Interviewer: The starting design is an antibody Fv against papillomavirus protein E6, with each chain numbered sequentially.

Target: MAEVCPVRLDDFCNYYCVSLFDLSLPCIFCKFICDLQDLASFHLKRLSIVWRSGNPFICCRKCVRLSALYEAENYCVCVVKASALEGLLHKSLQSITIRCLCCYQLLDLCEKLDCCVRDENFSLVRGTWRGPCRTCISK

Starting design: VH: EVTLKESGPALVKPTQTLTLTCTFSGFSLDTPGIVVGWIRQPPGKALEWLANILWNDLKYYNPSLKNRLTISKDTSKNQVVLTMTNMDPVDTATYYCARLHYNYFAVWGQGTMVTVSS VL: DIQMTQSPSSLSASVGDRVTITCLASEDIGDPLAWYQQKPGKAPKLLIYAASTLQSGVPSRFSGSGSGTDYTLTISSLQPEDFATYYCQQYDSQTLTFGGGTKVEIK

This is the structural model for those sequences.
Amino acid sequence: MAEVCPVRLDDFCNYYCVSLFDLSLPCIFCKFICDLQDLASFHLKRLSIVWRSGNPFICCRKCVRLSALYEAENYCVCVVKASALEGLLHKSLQSITIRCLCCYQLLDLCEKLDCCVRDENFSLVRGTWRGPCRTCISK
Amino acid sequence: EVTLKESGPALVKPTQTLTLTCTFSGFSLDTPGIVVGWIRQPPGKALEWLANILWNDLKYYNPSLKNRLTISKDTSKNQVVLTMTNMDPVDTATYYCARLHYNYFAVWGQGTMVTVSS
Amino acid sequence: DIQMTQSPSSLSASVGDRVTITCLASEDIGDPLAWYQQKPGKAPKLLIYAASTLQSGVPSRFSGSGSGTDYTLTISSLQPEDFATYYCQQYDSQTLTFGGGTKVEIK
Repeated sequence: MAEVCPVRLDDFCNYYCVSLFDLSLPCIFCKFICDLQDLASFHLKRLSIVWRSGNPFICCRKCVRLSALYEAENYCVCVVKASALEGLLHKSLQSITIRCLCCYQLLDLCEKLDCCVRDENFSLVRGTWRGPCRTCISK
Repeated sequence: EVTLKESGPALVKPTQTLTLTCTFSGFSLDTPGIVVGWIRQPPGKALEWLANILWNDLKYYNPSLKNRLTISKDTSKNQVVLTMTNMDPVDTATYYCARLHYNYFAVWGQGTMVTVSS
Repeated sequence: DIQMTQSPSSLSASVGDRVTITCLASEDIGDPLAWYQQKPGKAPKLLIYAASTLQSGVPSRFSGSGSGTDYTLTISSLQPEDFATYYCQQYDSQTLTFGGGTKVEIK
């Protein structure tokens, strides 16, 4: 089918020929219009637009954070030392998707390696590995 | 260049229904992500938000006035319409329409003064 | 609903003065805060959004700061064209609310 409901924010902008800087989309949870930082955060975290009744919804930073914290408290399956994860999964850290426990941000390689150096843990929460990102470590 | 202009009656009697039209240029309300809203300001008093309408016809109303307000759009005419029922002298104000960026008011119309009196 | 309390309600200042206007929110808000300037008989004009980001075309003597509940608009060196009323507006909640305004008058 040529006509689809784009699920990626950049695909949405390209399909409708609109600028991210002029785009107002509501949050699926709180229904508030998301601001530029919410849009940027949503895109960088590779989150997917939810379509309901032909209307696109995203998720604001506050609701993403609340959801991430809720999942970490209620759906954690196991905890392993950061240094052990490569061996456990038979994958390099670079190839392992890890998200922040608190804000859901994707960890870059430096953040993953920092967790190993700092003797931190990675937690398996709802099918994704979680650890602290550089912004949330200092909190 | 984005511009907006309000039009409607300058004088309304108590209990009547006020209908205001915002005519705009420089953008289309069919463009995904566009938001237009209404704000009022009684003489010498603070600003009060009334309602917003999105390109996809989602509508947001000030809860204190929700039962009295209706916002609609006519994208073929580049217009947004605000209707406010059961007008009272306390509703005397300058009424502005504006294009929003997210939830702040980036570009304002010049405003139209509406007086509610017998 | 989040209430915005502006202070002072009015102030007198001379050209060249540093002017500070405060908004207090009834609840913690993040950076969704805007400041507007309104001259008599004119529509408001956006100065600052996201608490501290200057709108295009606004002079650099204007700055915004604050977090949590306390927000401040500062004019570093008041100019004759800055005599106006200033409003804050929060957009952290679905109900958009404005402060009561601060009138800046010539001394």

How does it sit on E6?

Designer: The predictions give it no reliable placement, so its contacts are unknown. All structures and binding effects here are computed, not measured. Each variant is compared with the reference, the best design so far.

Interviewer: What does VH L54V+Y60F do?

Designer: It ranks lower than the start. In CDR-H2, valine shortens a hydrophobic side chain and phenylalanine removes tyrosine's hydroxyl. Without a dependable structure, no contact explains the loss.

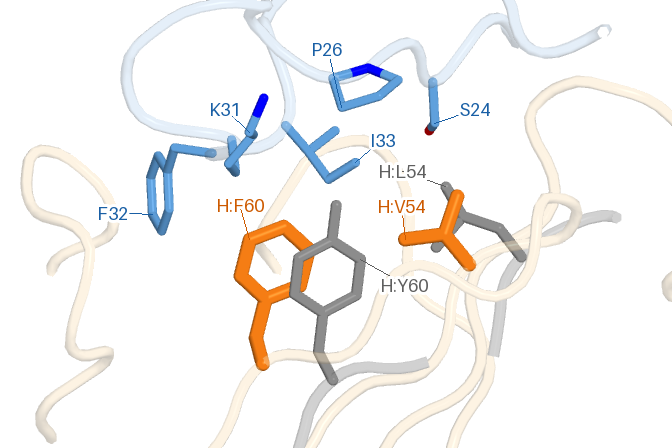
VH L54V+Y60F with target Ser24, Pro26, Lys31 and Ile33, showing old side chains in gray, new ones in orange and target residues in blue. Only one of the repeated predictions is pictured each time, with dashes for its possible hydrogen bonds; the description keeps to bonds found in a majority of the models.

Interviewer: And VH L54D alone?

Designer: Predicted affinity falls. Aspartate puts a negative charge where leucine offers a nonpolar surface. The position may prefer hydrophobic character, though neither design is placed well enough to tell.

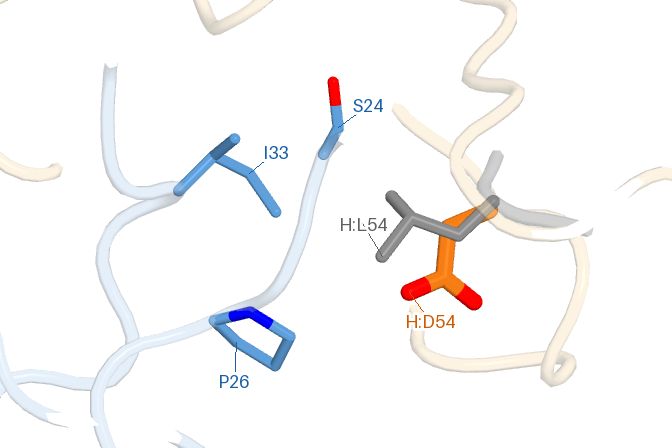
VH L54D with target Ser24, Pro26 and Ile33.

Interviewer: What about VL P32A, in CDR-L1?

Designer: It scores below the start. Proline restricts the backbone, so alanine may loosen the loop, but there are no trustworthy contacts to support that inference.

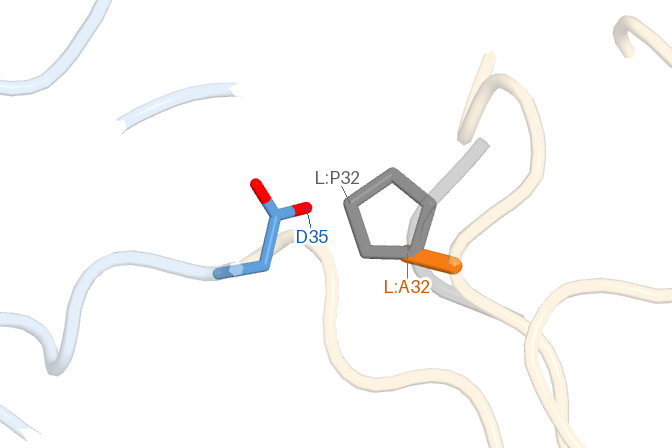
VL P32A with target Asp35.

Interviewer: How does VH H101V fare?

Designer: It ranks about level, and the start remains the reference. Trading a polar ring for a small branched side chain in CDR-H3 leaves the placement unresolved.

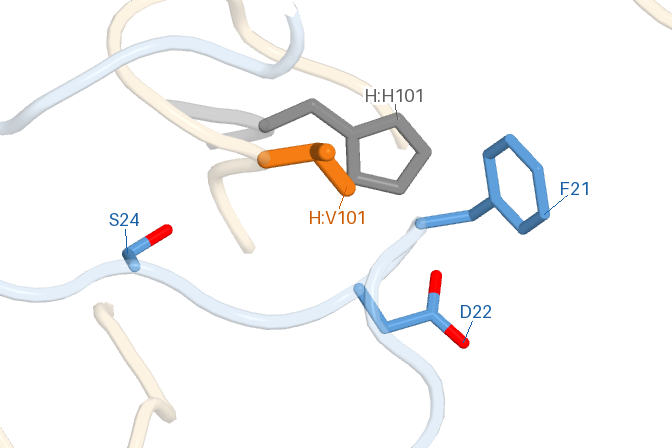
VH H101V with target Phe21, Asp22 and Ser24.

Interviewer: What happens with VH V35M + VL G30D?

Designer: It is predicted to bind far more tightly and becomes the reference. The complex now has a credible arrangement. VH Met35, in CDR-H1, rests against target Ser24 and Ile33, while VL Asp30, in CDR-L1, forms a salt bridge with target Arg61. Methionine plausibly reaches surface that valine cannot, and aspartate supplies a charge that glycine lacks. The mutations arrive together, so neither gets sole credit.

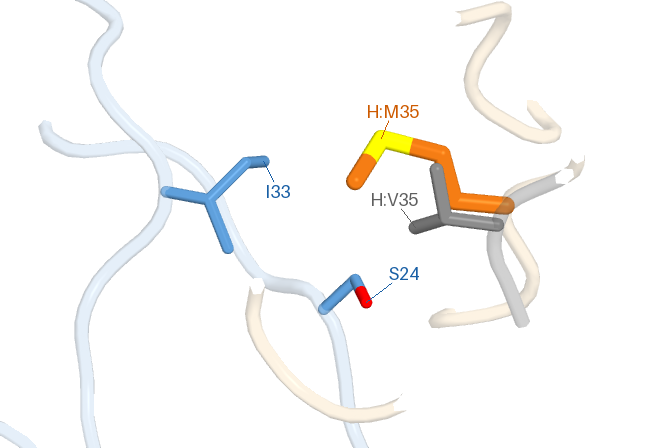
VH V35M with target Ser24 and Ile33.

Interviewer: On that reference, what does VH G33H+H101V do?

Designer: Predicted affinity falls sharply, and the placement becomes uncertain. In the reference, VH Gly33 in CDR-H1 makes a backbone-to-backbone hydrogen bond with target Ser24, and VH His101 lies against target Asp22. A bulky histidine may obstruct that close backbone approach. H101V alone changes little in the starting design, but that need not hold here.

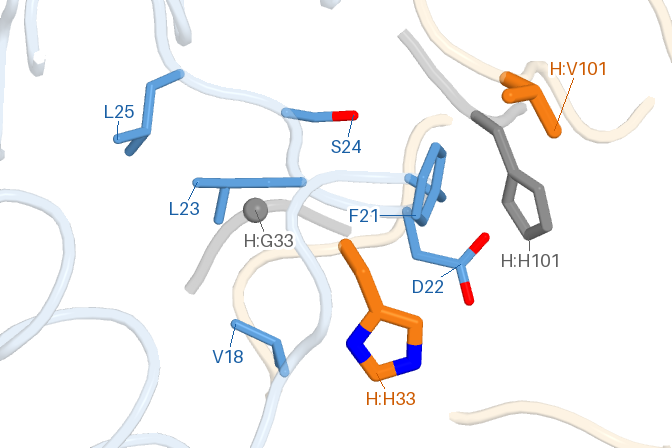
VH G33H+H101V with target Asp22, Leu23, Ser24 and Leu25.

Interviewer: And VH L54F+L58F?

Designer: It ranks far lower. In the reference's CDR-H2, VH Leu54 nestles against target Ser24, Pro26 and Ile33, and VH Leu58 meets target Pro26 and Phe57. Phenylalanines remain hydrophobic, but one or both rings may be too bulky. The variant has no reliable structure to check.

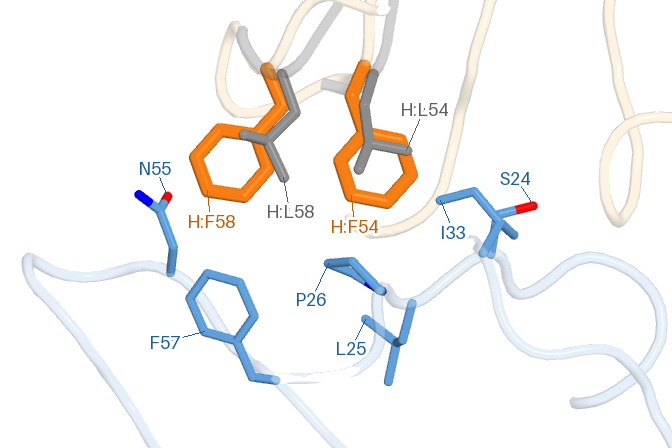
VH L54F+L58F with target Ser24, Pro26, Ile33 and Phe57.

Interviewer: What about VH L54H+Y104V?

Designer: The pair is predicted to destabilize the complex greatly, leaving no clear binding mode. Histidine brings a polar ring to the packing site of VH Leu54, whereas VH Tyr104 in CDR-H3 only grazes target Phe21. Position 54 is a plausible cause, but losing the tyrosine could also reshape its loop.

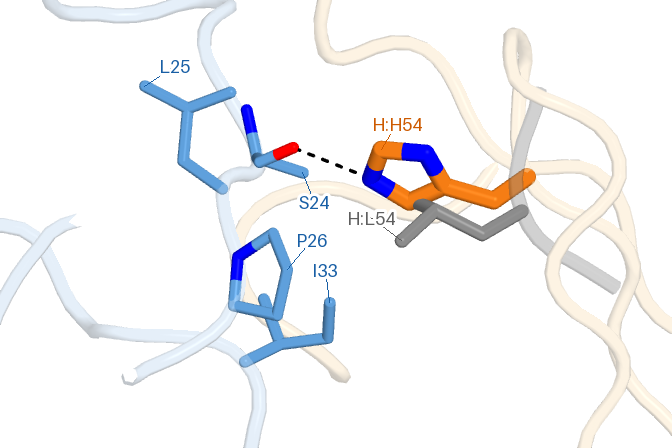
VH L54H with target Ser24, Pro26 and Ile33.

Interviewer: How does VH H101V+N103P compare?

Designer: It scores far below the reference and cannot be placed with confidence. The original CDR-H3 residues both touch the target, VH His101 at Asp22 and VH Asn103 at Ile33. Proline removes a backbone hydrogen-bond donor and might distort the loop, though the valine may contribute too.

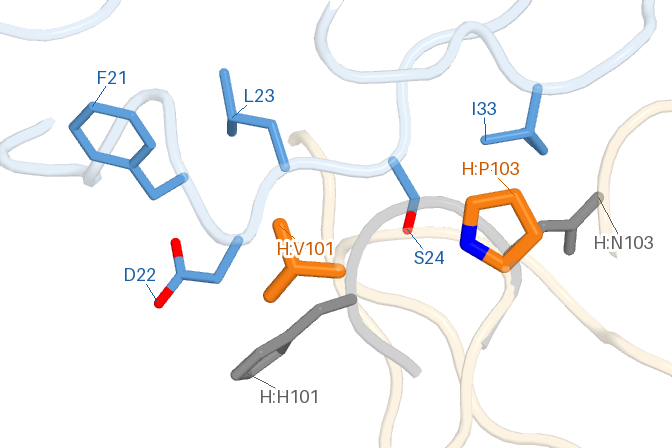
VH H101V+N103P laid onto the reference's pose, with target Asp22, Ser24 and Ile33.

Interviewer: What does VH L100H + VL Q94M give?

Designer: Much weaker predicted binding. In the reference, VH Leu100 in CDR-H3 only brushes target Asp22 and Ser24, and VL Gln94 in CDR-L3 leans on target Phe32. One mutation adds polarity and the other removes it. With the variant's placement unresolved, the contacts cannot say which matters.

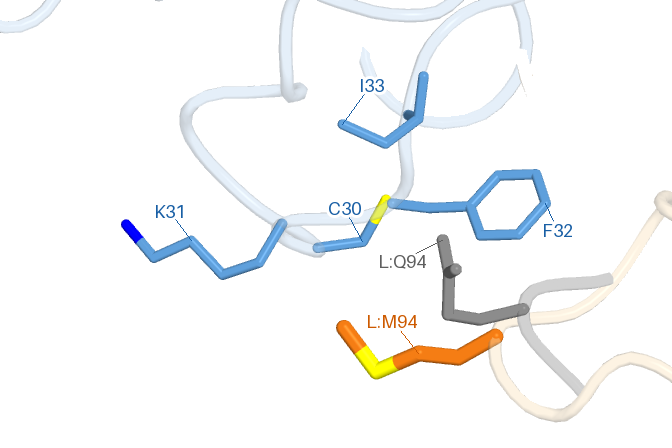
VL Q94M with target Lys31, Phe32 and Ile33.

Interviewer: And VH Y102Q, in CDR-H3?

Designer: Predicted affinity rises, and the mutation joins VH V35M and VL G30D in the reference. Tyrosine hydrogen-bonds to the backbone of target Leu20 and, through its own backbone, to Leu23 and Ser24. It also packs against target Phe21, Leu23, Asp35, Leu36 and Leu39.

Glutamine gives up the Phe21 and Leu23 packing but hydrogen-bonds to the target backbone at Leu20, Phe21 and Leu23, keeping the other contacts. Its flexible amide seems to suit this stretch of backbone, even though VH Leu58 loses contact with target Phe57.

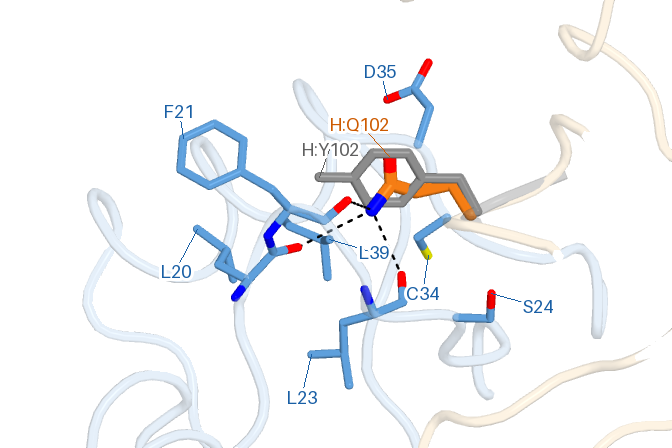
VH Y102Q with target Leu20, Phe21, Leu23, Ser24, Asp35 and Leu39.

Interviewer: What does VH M35Q do?

Designer: It scores about the same, so methionine stays. Glutamine keeps the packing against target Ser24 and adds a hydrogen bond to it, but loses target Ile33, while VH Leu54 loses its Ser24 contact. The polar gain may offset the lost packing.

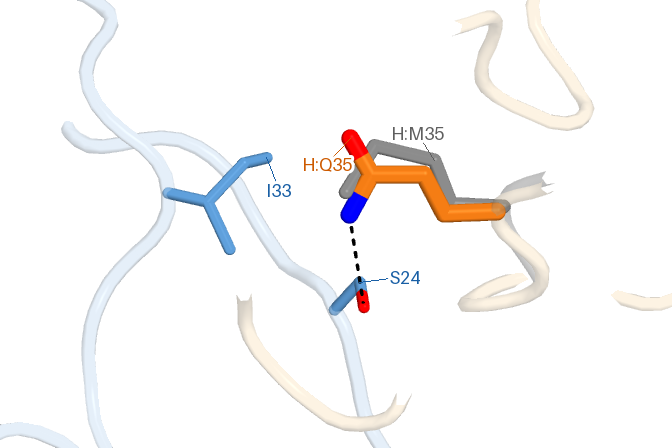
VH M35Q with target Ser24 and Ile33.

Interviewer: What about VH L100R?

Designer: It is predicted to bind far more weakly. Like leucine, arginine only skims target Asp22 and Ser24, adding a light touch on Ile33 but no salt bridge. VH Gln102 gains packing against target Leu23, yet VH Leu54 loses target Ser24 and Pro26, and VL Asp30 loses its salt bridge to target Arg61. Accommodating a long, charged side chain appears to disturb the wider interface.

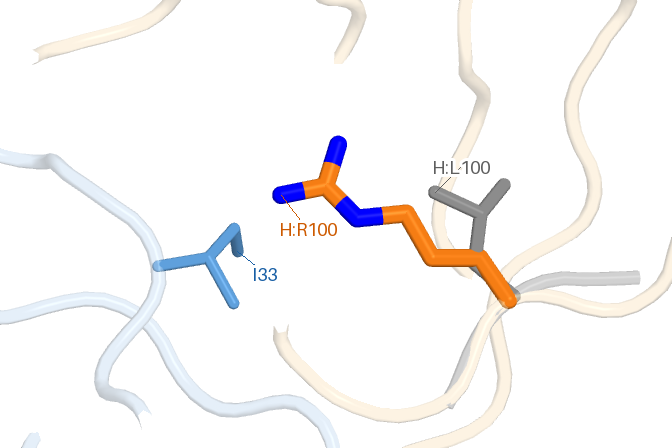
VH L100R with target Ile33.

Interviewer: How does VH T31Y+Q102Y fare?

Designer: It ranks far lower. In CDR-H1, VH Thr31 hardly reaches target Tyr16 and Val18, whereas tyrosine packs against Cys17 and Val18 and hydrogen-bonds to the Cys17 backbone. VH Tyr102 regains packing against target Phe21 and Leu23 but lacks the hydrogen bonds to Leu23 and Ser24.

Other contacts appear, including VH Leu58 with target Phe57, while VH Met35 loses target Ser24 and VH His101 loses target Asp22. Undoing Y102Q probably explains part of the drop, but the contacts do not account for its size.

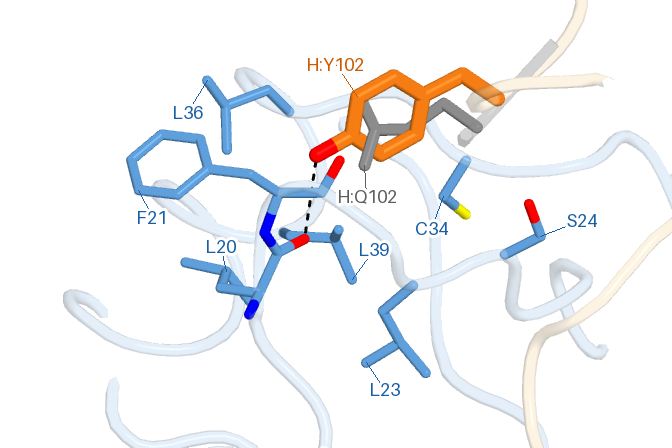
VH Q102Y with target Leu20, Phe21, Leu23, Ser24, Leu36 and Leu39.

Interviewer: And VH H101K?

Designer: Predicted affinity is essentially unchanged, and histidine stays. Lysine keeps the packing against target Asp22 and adds a salt bridge to it. The cost of stripping water from the charges and ordering a flexible side chain may cancel that attraction.

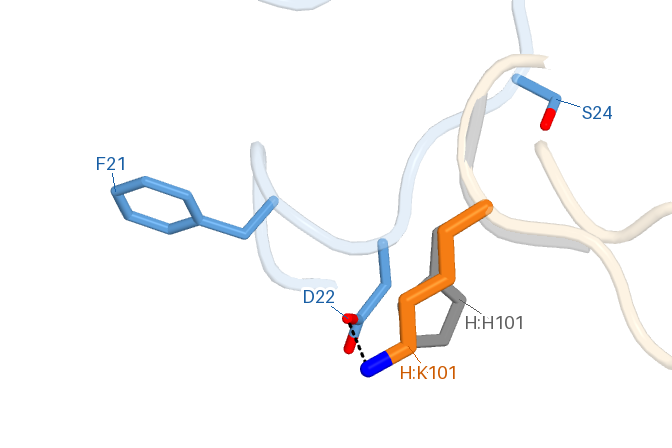
VH H101K with target Phe21, Asp22 and Ser24.

Interviewer: What happens with VH L54I+Y60I?

Designer: It scores below the reference. VH Leu54 fits against target Ser24, Pro26 and Ile33, while VH Tyr60 packs against Ile33 and hydrogen-bonds to the target's Lys31 backbone. Each isoleucine keeps only a glancing contact with Ile33. Altered branching at 54 and lost reach at 60 could both matter.

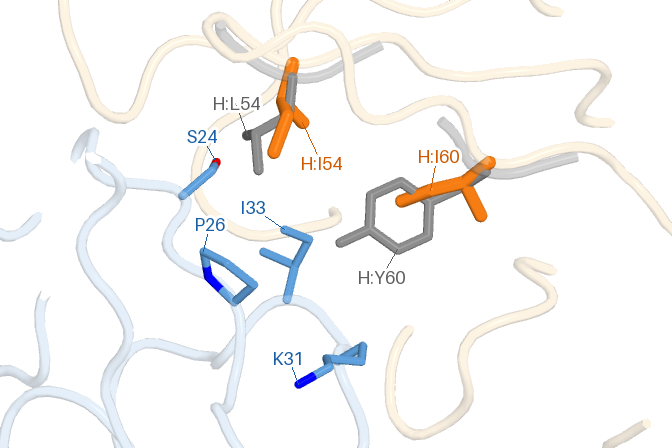
VH L54I+Y60I with target Ser24, Pro26, Lys31 and Ile33.

Interviewer: What does VL D92E do, in CDR-L3?

Designer: It ranks alongside the reference and is not carried forward. Both acids form a salt bridge with target Lys62, so the extra length appears to be tolerated.

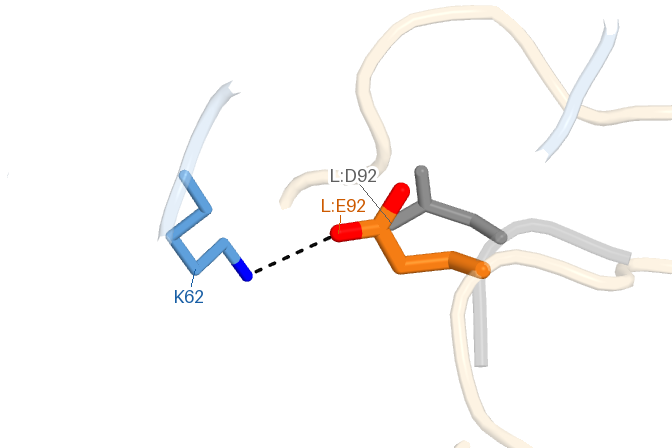
VL D92E with target Lys62.

Interviewer: Which design ranks highest overall?

Designer: The one carrying VH V35M+Y102Q and VL G30D. It scores far above the start, and its interface is predicted with moderate confidence.

Final design: VH: EVTLKESGPALVKPTQTLTLTCTFSGFSLDTPGIMVGWIRQPPGKALEWLANILWNDLKYYNPSLKNRLTISKDTSKNQVVLTMTNMDPVDTATYYCARLHQNYFAVWGQGTMVTVSS VL: DIQMTQSPSSLSASVGDRVTITCLASEDIDDPLAWYQQKPGKAPKLLIYAASTLQSGVPSRFSGSGSGTDYTLTISSLQPEDFATYYCQQYDSQTLTFGGGTKVEIK

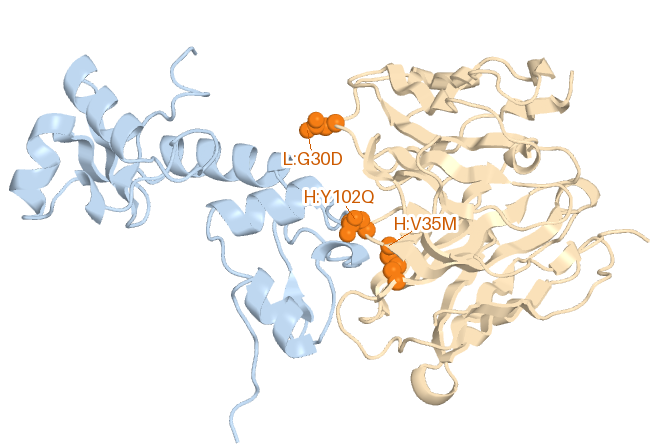
The whole final complex, with the target in pale blue, the binder in pale orange and side chains that differ from the start as orange spheres.

Interviewer: What does this target want from a binder?

Designer: The predictions favor hydrogen bonds to the target backbone between Leu20 and Ser24, supplied by glutamine at VH 102 and the backbone of VH Gly33. Around target Ser24, Pro26 and Ile33, they favor closely fitted packing from leucine at VH 54, tyrosine at VH 60 and a long, unbranched methionine or glutamine at VH 35.

On VL, the favored designs set acids at 30 and 92 opposite target Arg61 and Lys62, with either aspartate or glutamate at 92, and keep Pro32 against target Asp35. VH 101 accepts histidine or lysine beside target Asp22.

The predictions argue against arginine at VH 100, however slight leucine's contacts look there, and against replacing VH Leu54, since every variant that does so ranks lower. Bulk at VH 33 and proline at VH 103 are also suspect, though only from paired mutations. An added hydrogen bond or salt bridge does not by itself raise predicted affinity, so each should be weighed against what the rest of the interface loses.